# Side-chain swaps in a minibinder against a CarD domain protein

A tyrosine stands at the centre of this site, on a strand where both its backbone and its ring are open to a partner. It belongs to the target, a bacterial CarD C-terminal domain-containing protein. All structures and outcomes here come from computation, and none from experiment.

Target sequence: MNLKVGDFVSGNGISIGEFLGIQELGIQGTDHFMKIKDSHKQAIHYLPVSSESNFRKLPSRSTITRNLGILKDEKAIDIGEIEGSRYNYFKAKLEKNEFKSEIEVFHDLQVLKRDKEATLGEKKLLNGLKEKLVYELGHILAKDSKEVEGMLELQ

Starting minibinder, 77 residues: MTEKEALEVVKDFLGDDADEYELKEVEKEGNDFKVAAYNKENPDALPGAMLIIVDEEGNLTEIISFGPPEDVAKYLQ

Co-folded model of the target and the binder:
């Protein structure tokens, strides 16, 4: 991924972070870290440069529009095909750090909740994911949280 | 601000994940507190450890993440 100072990224527990460059840290200044300002939590993160692969850039408005169409499906995307733990499946899918995958998991969790089939762990996962998506989309689309929550509701 | 209060700030930051970490080595450096958090449940995770800076007012200001947890020692001196 070709990051430039000022690019916005998501990943590694950071909902939206501004890449501020590479910082040398350590006793002799030999360790190289990504310097990222967390917009949501107002903290500076220093992460190993190997962490770059666990970040993604923010989606374009057209990517958002296309993927929000997933929420119009009355049926779950993956639930009927899951073998073993649904929770571990959803966690693994979210660890890909792909915007489409996040929307797909969000959709399936909302379907489970609507149908009164979501476990406590799945409800917690849904709430955390909702908070992340609301913040990220509000930033990209310049909309308040209530407007974005409306966009994320099951159709 | 006390050491205990700084540890509580870090626990609040970690939230539901706080049980996965062992918090150690709260040092005061000038007016700031340094808290080391080691991922005891998954030491191979990224991060496997963090050095978290809490200022005198109780704000979490910086987080340094490490792959190998032994790297934290480079920054505790």
């Amino acid at each position: 991924m070709n990051l430039k100072v000022g690019d916005f990224v998501s990943g590694n527990g950071i909902s939206i972070g501004e890449f501020l460059g590479i910082q040398e840290l350590g006793i002799q200044g030999t360790d190289h870290f990504m310097k990222i300002k967390d917009s949501h939590k107002q903290a500076i993160h220093y992460l190993p440069v190997s962490s770059e692969s666990n970040f993604r850039k923010l989606p374009s408005r057209s990517t958002i529009t296309r993927n929000l169409g997933i929420l119009k499906d009355e049926k779950a995307i993956d639930i009927g095909e899951i073998e073993g733990s649904r929770y571990n499946y959803f966690k693994a899918k979210l660890e890909k750090n792909e915007f489409k995958s996040e929307i797909e998991v969000f959709h399936d969790l909302q379907v489970l909740k609507r149908d009164k089939e979501a476990t406590l762990g799945e409800k917690k996962l849904l709430n955390g994911l909702k908070e992340k998506l609301v913040y990220e989309l509000g930033h990209i689309l310049a909309k308040d949280s209530k407007e974005v929550e409306g966009m994320l509701e099951l159709q | 601000m006390t050491e205990k209060e700084a540890l509580e700030v870090v626990k609040d930051f970690l939230g539901d994940d706080a049980d996965e970490y062992e918090l150690k080595e709260v040092e005061k450096e000038g007016n700031d507190f340094k808290v080391a958090a080691y991922n005891k449940e998954n030491p191979d995770a990224l991060p496997g450890a963090m050095l978290i800076i809490v200022d005198e007012e109780g704000n979490l200001t910086e987080i340094i993440s490490f792959g190998p947890p032994e790297d934290v020692a480079k920054y505790l001196q």

The binder's fifth strand pairs with the target strand through backbone hydrogen bonds from T61, I63 and S65 to target I44 and Y46, the central tyrosine. Binder I64, F66 and Y75 cover a neighbouring patch around target L25 and F33.

Every swap is in the binder. Each step starts from the template, meaning the best design so far.

## Step 1: L46F

The L46F change is predicted to help binding. The loop leucine only grazes target N54, whereas phenylalanine rests against target N12, L47, P48 and S51. Its broad ring probably covers surface that leucine leaves exposed. This variant becomes the template.

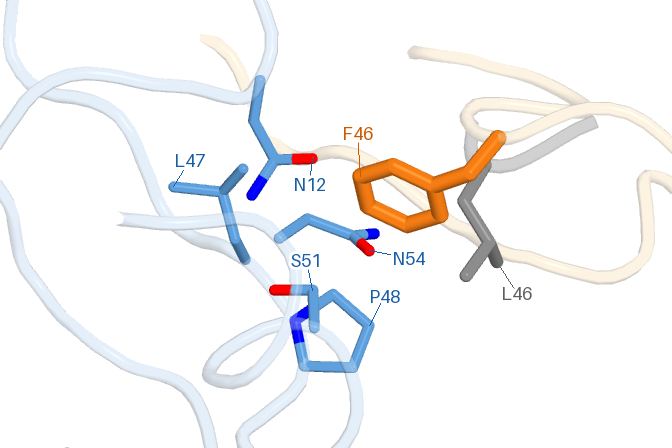
L46F, with the old side chain gray, the new one orange, and target N12, L47, P48, S51 and N54 blue. Throughout, dashed lines are the polar contacts of just the one model drawn; the description keeps to bonds found in a majority of the models.

## Step 2: F46L+T61V

Introducing F46L+T61V is expected to lower binding to the target. Leucine merely brushes target N12 and N54, while strand residue V61 keeps the backbone bond to target I44. The lost ring is a likely cost, though valine's share is not isolated. The template stays.

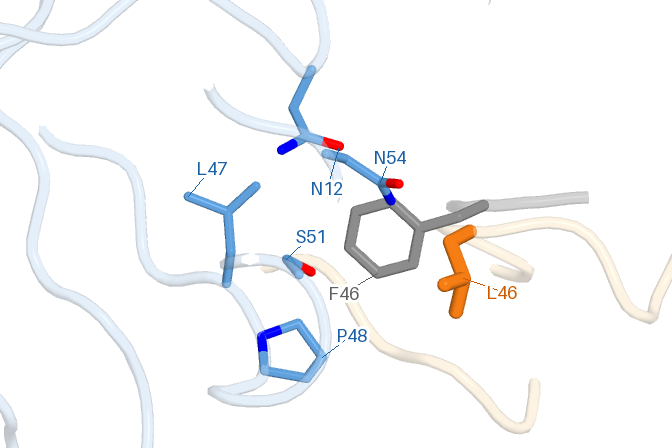
F46L beside target N12, L47, P48, S51 and N54.

## Step 3: G67Y

What the G67Y variant does to predicted binding, relative to the template, is essentially nothing. The loop glycine has no lasting contact, and tyrosine only skims target P48, apparently burying too little to matter. Glycine stays.

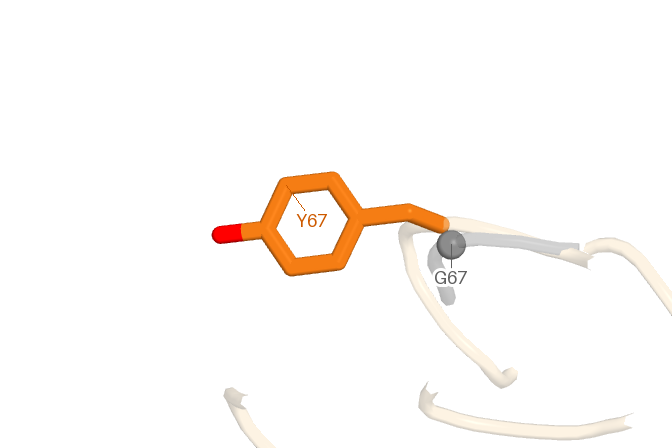
G67Y, with no target residue near enough to draw.

## Step 4: F46S

The F46S change hurts computed binding. Serine gives up the ring's packing for a glancing touch on target N54. It seems too small and polar to cover target L47 and P48, and the template keeps F46.

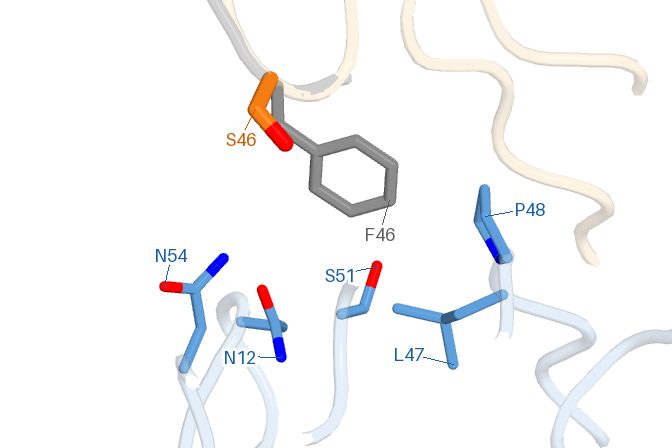
F46S beside target N12, L47, P48, S51 and N54.

## Step 5: I63M

Introducing I63M is predicted to lower binding. Methionine preserves the backbone bonds to target I44 and Y46 and still leans on target H45, so the contacts do not explain the loss. Isoleucine, which stays, branches at its beta carbon and may hold the strand's shape better.

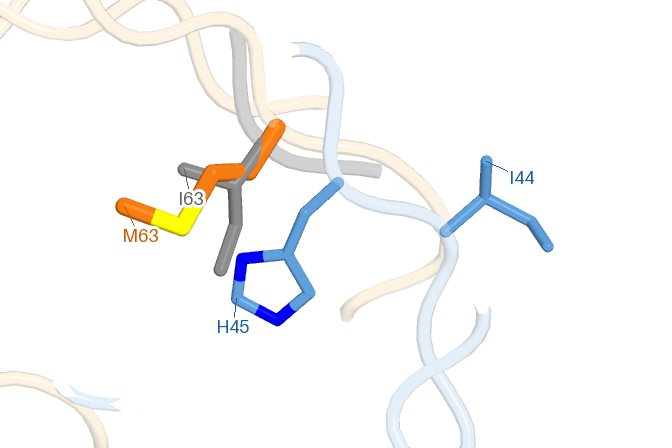
I63M beside target I44 and H45.

## Step 6: F46L+I63F

Relative to the template, the F46L+I63F variant greatly reduces predicted binding. The binder can no longer be placed reliably, so there are no new contacts to read. Bulk at position 63 may disturb strand pairing while the loop also loses its ring. Neither swap is kept.

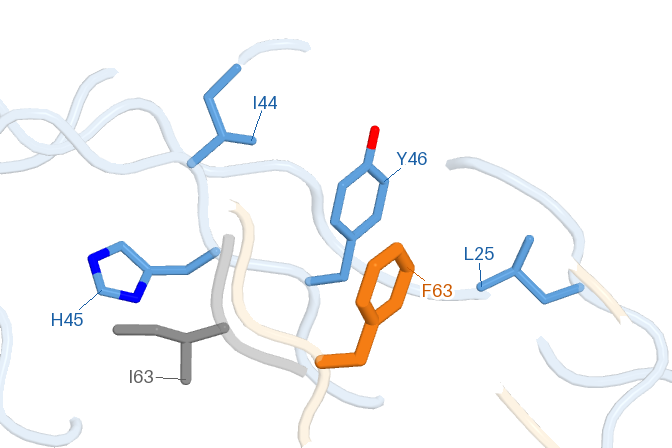
I63F with target L25, I44, H45 and Y46.

## Step 7: I64Y

The I64Y change is neutral for modelled binding. On the strand, isoleucine lies against target F33 and Y46, and tyrosine against target L25 and Y46. One hydrophobic contact appears to pay for the other, and isoleucine remains.

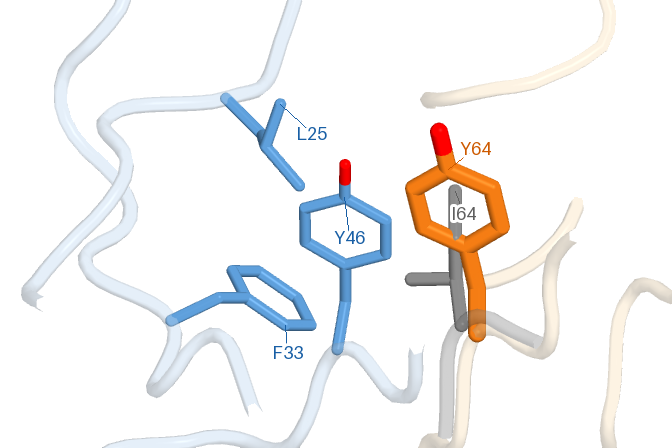
I64Y among target L25, F33 and Y46.

## Step 8: I63A

Introducing I63A is expected to lower binding. The backbone bonds survive, but alanine no longer reaches target H45. This suggests that the side chain contributes beyond strand pairing alone. The template keeps I63.

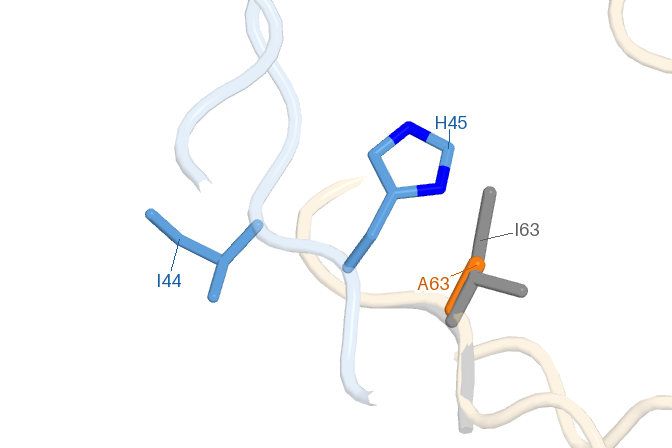
I63A beside target I44 and H45.

## Step 9: D16E

The D16E variant does essentially nothing to predicted binding. The loop aspartate forms a salt bridge with target K124, which the longer glutamate hardly meets. That bridge may be worth little, as is common for charge pairs exposed to water. The swap is dropped.

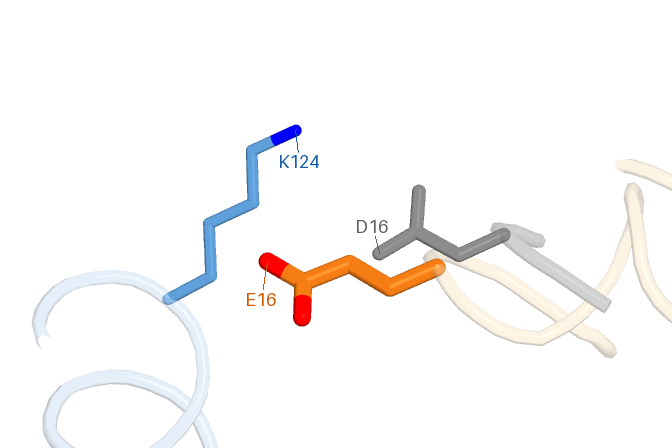
D16E near target K124.

## Step 10: F46Y+I64A

The F46Y+I64A change is predicted to hurt binding. The new tyrosine holds target N12 and P48 but loses L47 and S51. Alanine trades packing against target F33 and Y46 for a backbone bond to the latter.

The strand pairing also shifts: binder T61 and I63 lose their bonds to target I44, and binder L60 gains one to target Q42. Either swap could be responsible, and neither is kept.

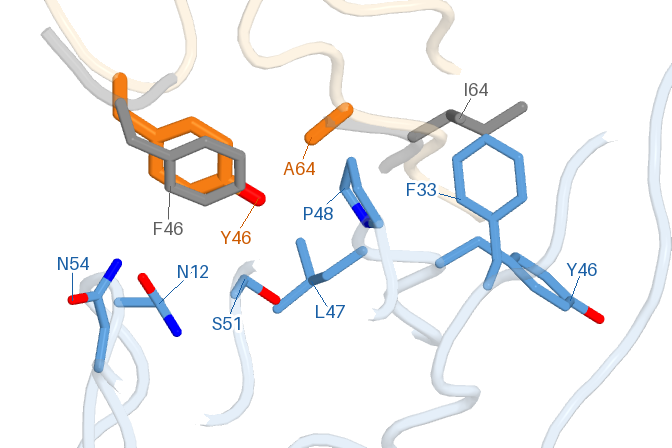
F46Y+I64A with target N12, F33, Y46, L47, P48 and S51.

## Step 11: S65M+F66M

Introducing S65M+F66M lowers computed binding. On the strand, M65 retains serine's contacts and adds target H45, while M66 loses the ring's contact with target F33. The loss may outweigh the gain, or two flexible side chains may suit this strand poorly. The template stays.

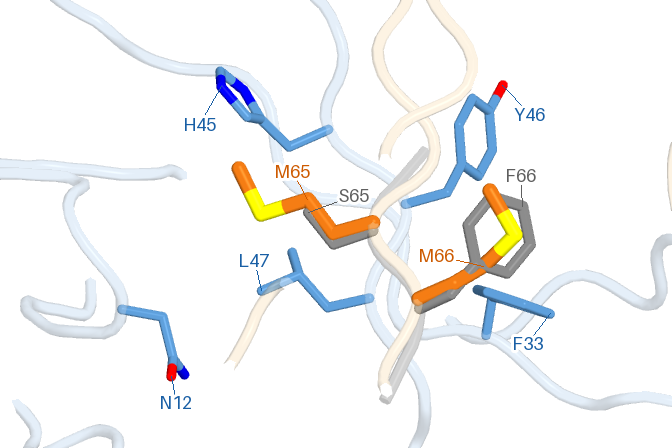
S65M+F66M with target F33, H45, Y46 and L47.

## Step 12: Y75H+Q77G

What the Y75H+Q77G variant does to modelled binding is essentially nothing. In the second helix, histidine keeps tyrosine's packing against target L25 and G26, loses D31 and F33, and gains a backbone bond to target I27. The binder's last residue only brushes I27 in either form. Neither swap is carried forward.

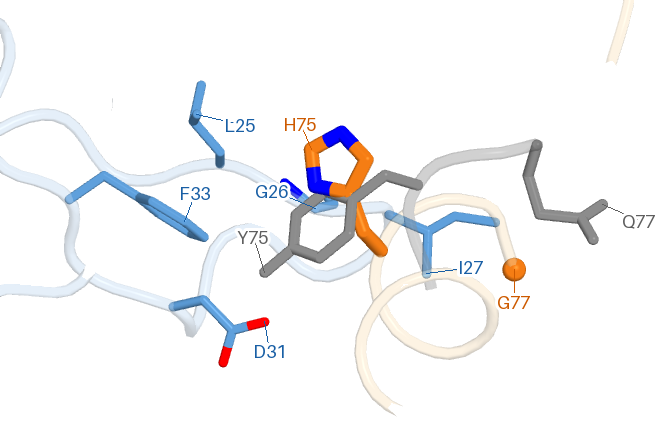
Y75H+Q77G near target L25, G26, I27, D31 and F33.

## Step 13: E3S+Y75F

The E3S+Y75F change is predicted to be neutral for binding. Position 3, in the first helix, makes no persistent contact either way. Phenylalanine still covers target L25, G26 and F33 without tyrosine's hydrogen bond to target D31, so that bond looks dispensable. The template is unchanged.

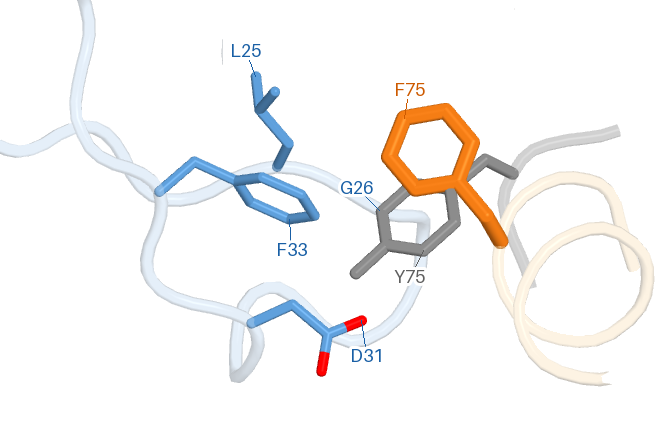
Y75F near target L25, G26, D31 and F33.

## Step 14: L60R+Y75H

Introducing L60R+Y75H is expected to leave binding intact. Arginine loses the loop leucine's faint touch on target Q42 and A43, while binder F13 and T61 settle against A43. Histidine again covers target L25 and G26, hinting that a smaller ring suffices. Both swaps are set aside.

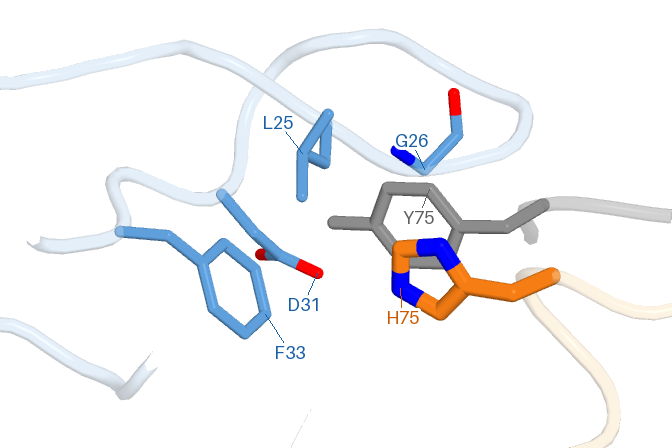
Y75H near target L25, G26, D31 and F33.

## Step 15: F46L+F66T

Relative to the template, the F46L+F66T variant sharply reduces predicted binding. Neither new residue keeps hold of the target, so the packing around target P48 goes together with the ring contact to target F33. Weakening both flanks of the paired strand may explain the size of the drop. The template stays.

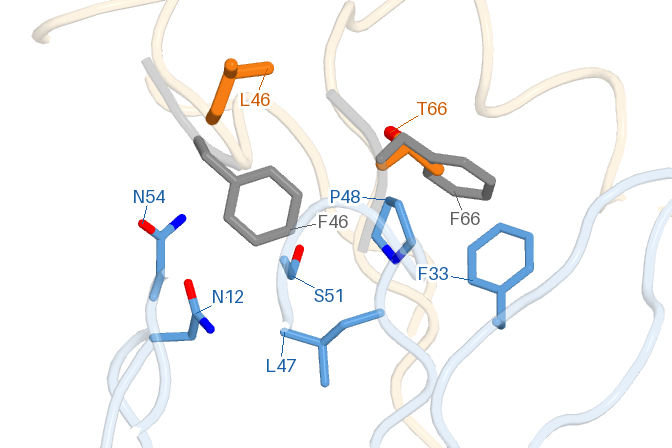
F46L+F66T with target N12, F33, L47, P48 and S51.

## Step 16: D16Y+L60Y

The D16Y+L60Y change helps computed binding. Y16 exchanges aspartate's bridge to target K124 for packing against target N127 and G128, where glycine plausibly leaves room for a ring on the helix. Y60 lies against target K41, whereas leucine only grazes target Q42 and A43.

Elsewhere, binder D19 takes over the bridge to K124, and binder E20 gains a hydrogen bond to target Y87 and a salt bridge to target K91. Binder F66 leaves target F33. The credit cannot be divided between the swaps, and both enter the template.

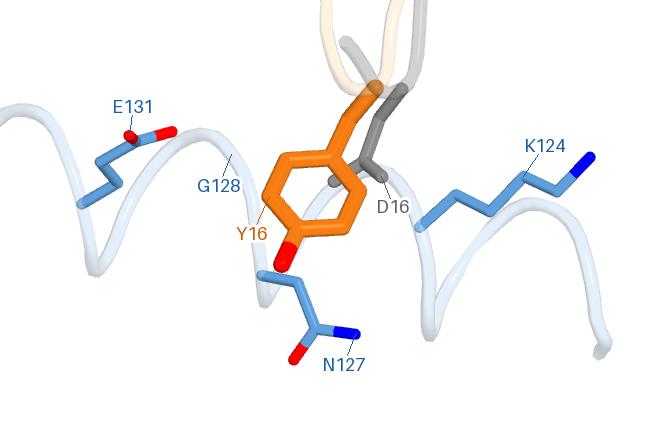
D16Y, with the old binder laid onto the new pose, near target K124, N127, G128 and E131.

## Step 17: F33W+I63V

Introducing F33W+I63V is predicted to leave binding intact. Binder position 33, on the third strand, has no lasting target contact with either ring. Valine keeps the backbone bonds and the packing against target H45, consistent with a preference for beta branching. The template is unchanged.

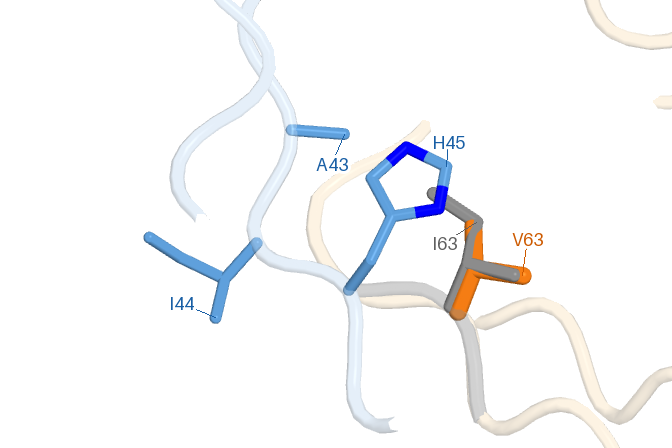
I63V beside target A43, I44 and H45.

## Step 18: Y75K

What the Y75K variant does to modelled binding is reduce it. Lysine turns the hydrogen bond with target D31 into a salt bridge but abandons target L25 and G26. The charge pair apparently cannot replace a ring's packing, and Y75 stays.

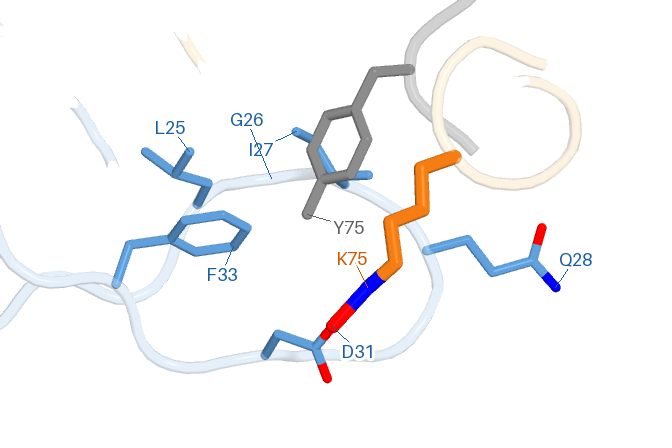
Y75K near target L25, G26, I27, Q28, D31 and F33.

## Step 19: D17E+Y75K

The D17E+Y75K change is expected to hurt binding. Loop residue E17 gains a salt bridge to target K91 that aspartate lacks, but K75 loses tyrosine's contacts and only skims target I27. Binder Y16 also slips off target N127. Given step 18, lysine is the likely cost. Neither swap is kept.

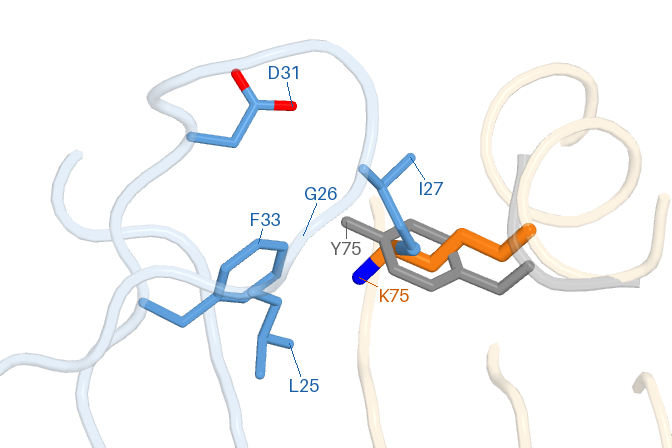
Y75K with target L25, G26, I27, D31 and F33.

## The final design: D16Y+L46F+L60Y

The best design is the template from step 16. Its predicted binding is far better than the starting design's, and its interface is modelled with confidence.

Final sequence: MTEKEALEVVKDFLGYDADEYELKEVEKEGNDFKVAAYNKENPDAFPGAMLIIVDEEGNYTEIISFGPPEDVAKYLQ

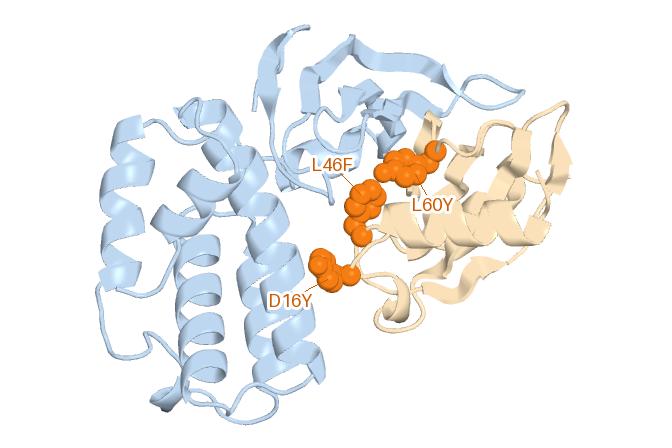
The whole final complex, with the target pale blue, the binder pale orange, and the side chains of D16Y+L46F+L60Y as orange spheres.

## What this target wants

The predictions favor a binder strand, positions 61 to 65, paired with target I44 and Y46. Position 63 suits beta-branched isoleucine or valine against target H45, and position 64 accepts isoleucine or tyrosine.

Around that strand they favor rings: phenylalanine at binder position 46 over target L47 and P48, and tyrosine, phenylalanine or histidine at 75 over target L25 and G26. Tyrosines at binder positions 16 and 60 help as a pair, accompanied by acidic D19 and E20 facing target lysines.

They disfavor leucine or serine at binder position 46, methionine, alanine and probably phenylalanine at 63, and lysine at 75. Shrinking position 64 or removing the ring at 66 also looks risky, although each is seen only alongside another swap.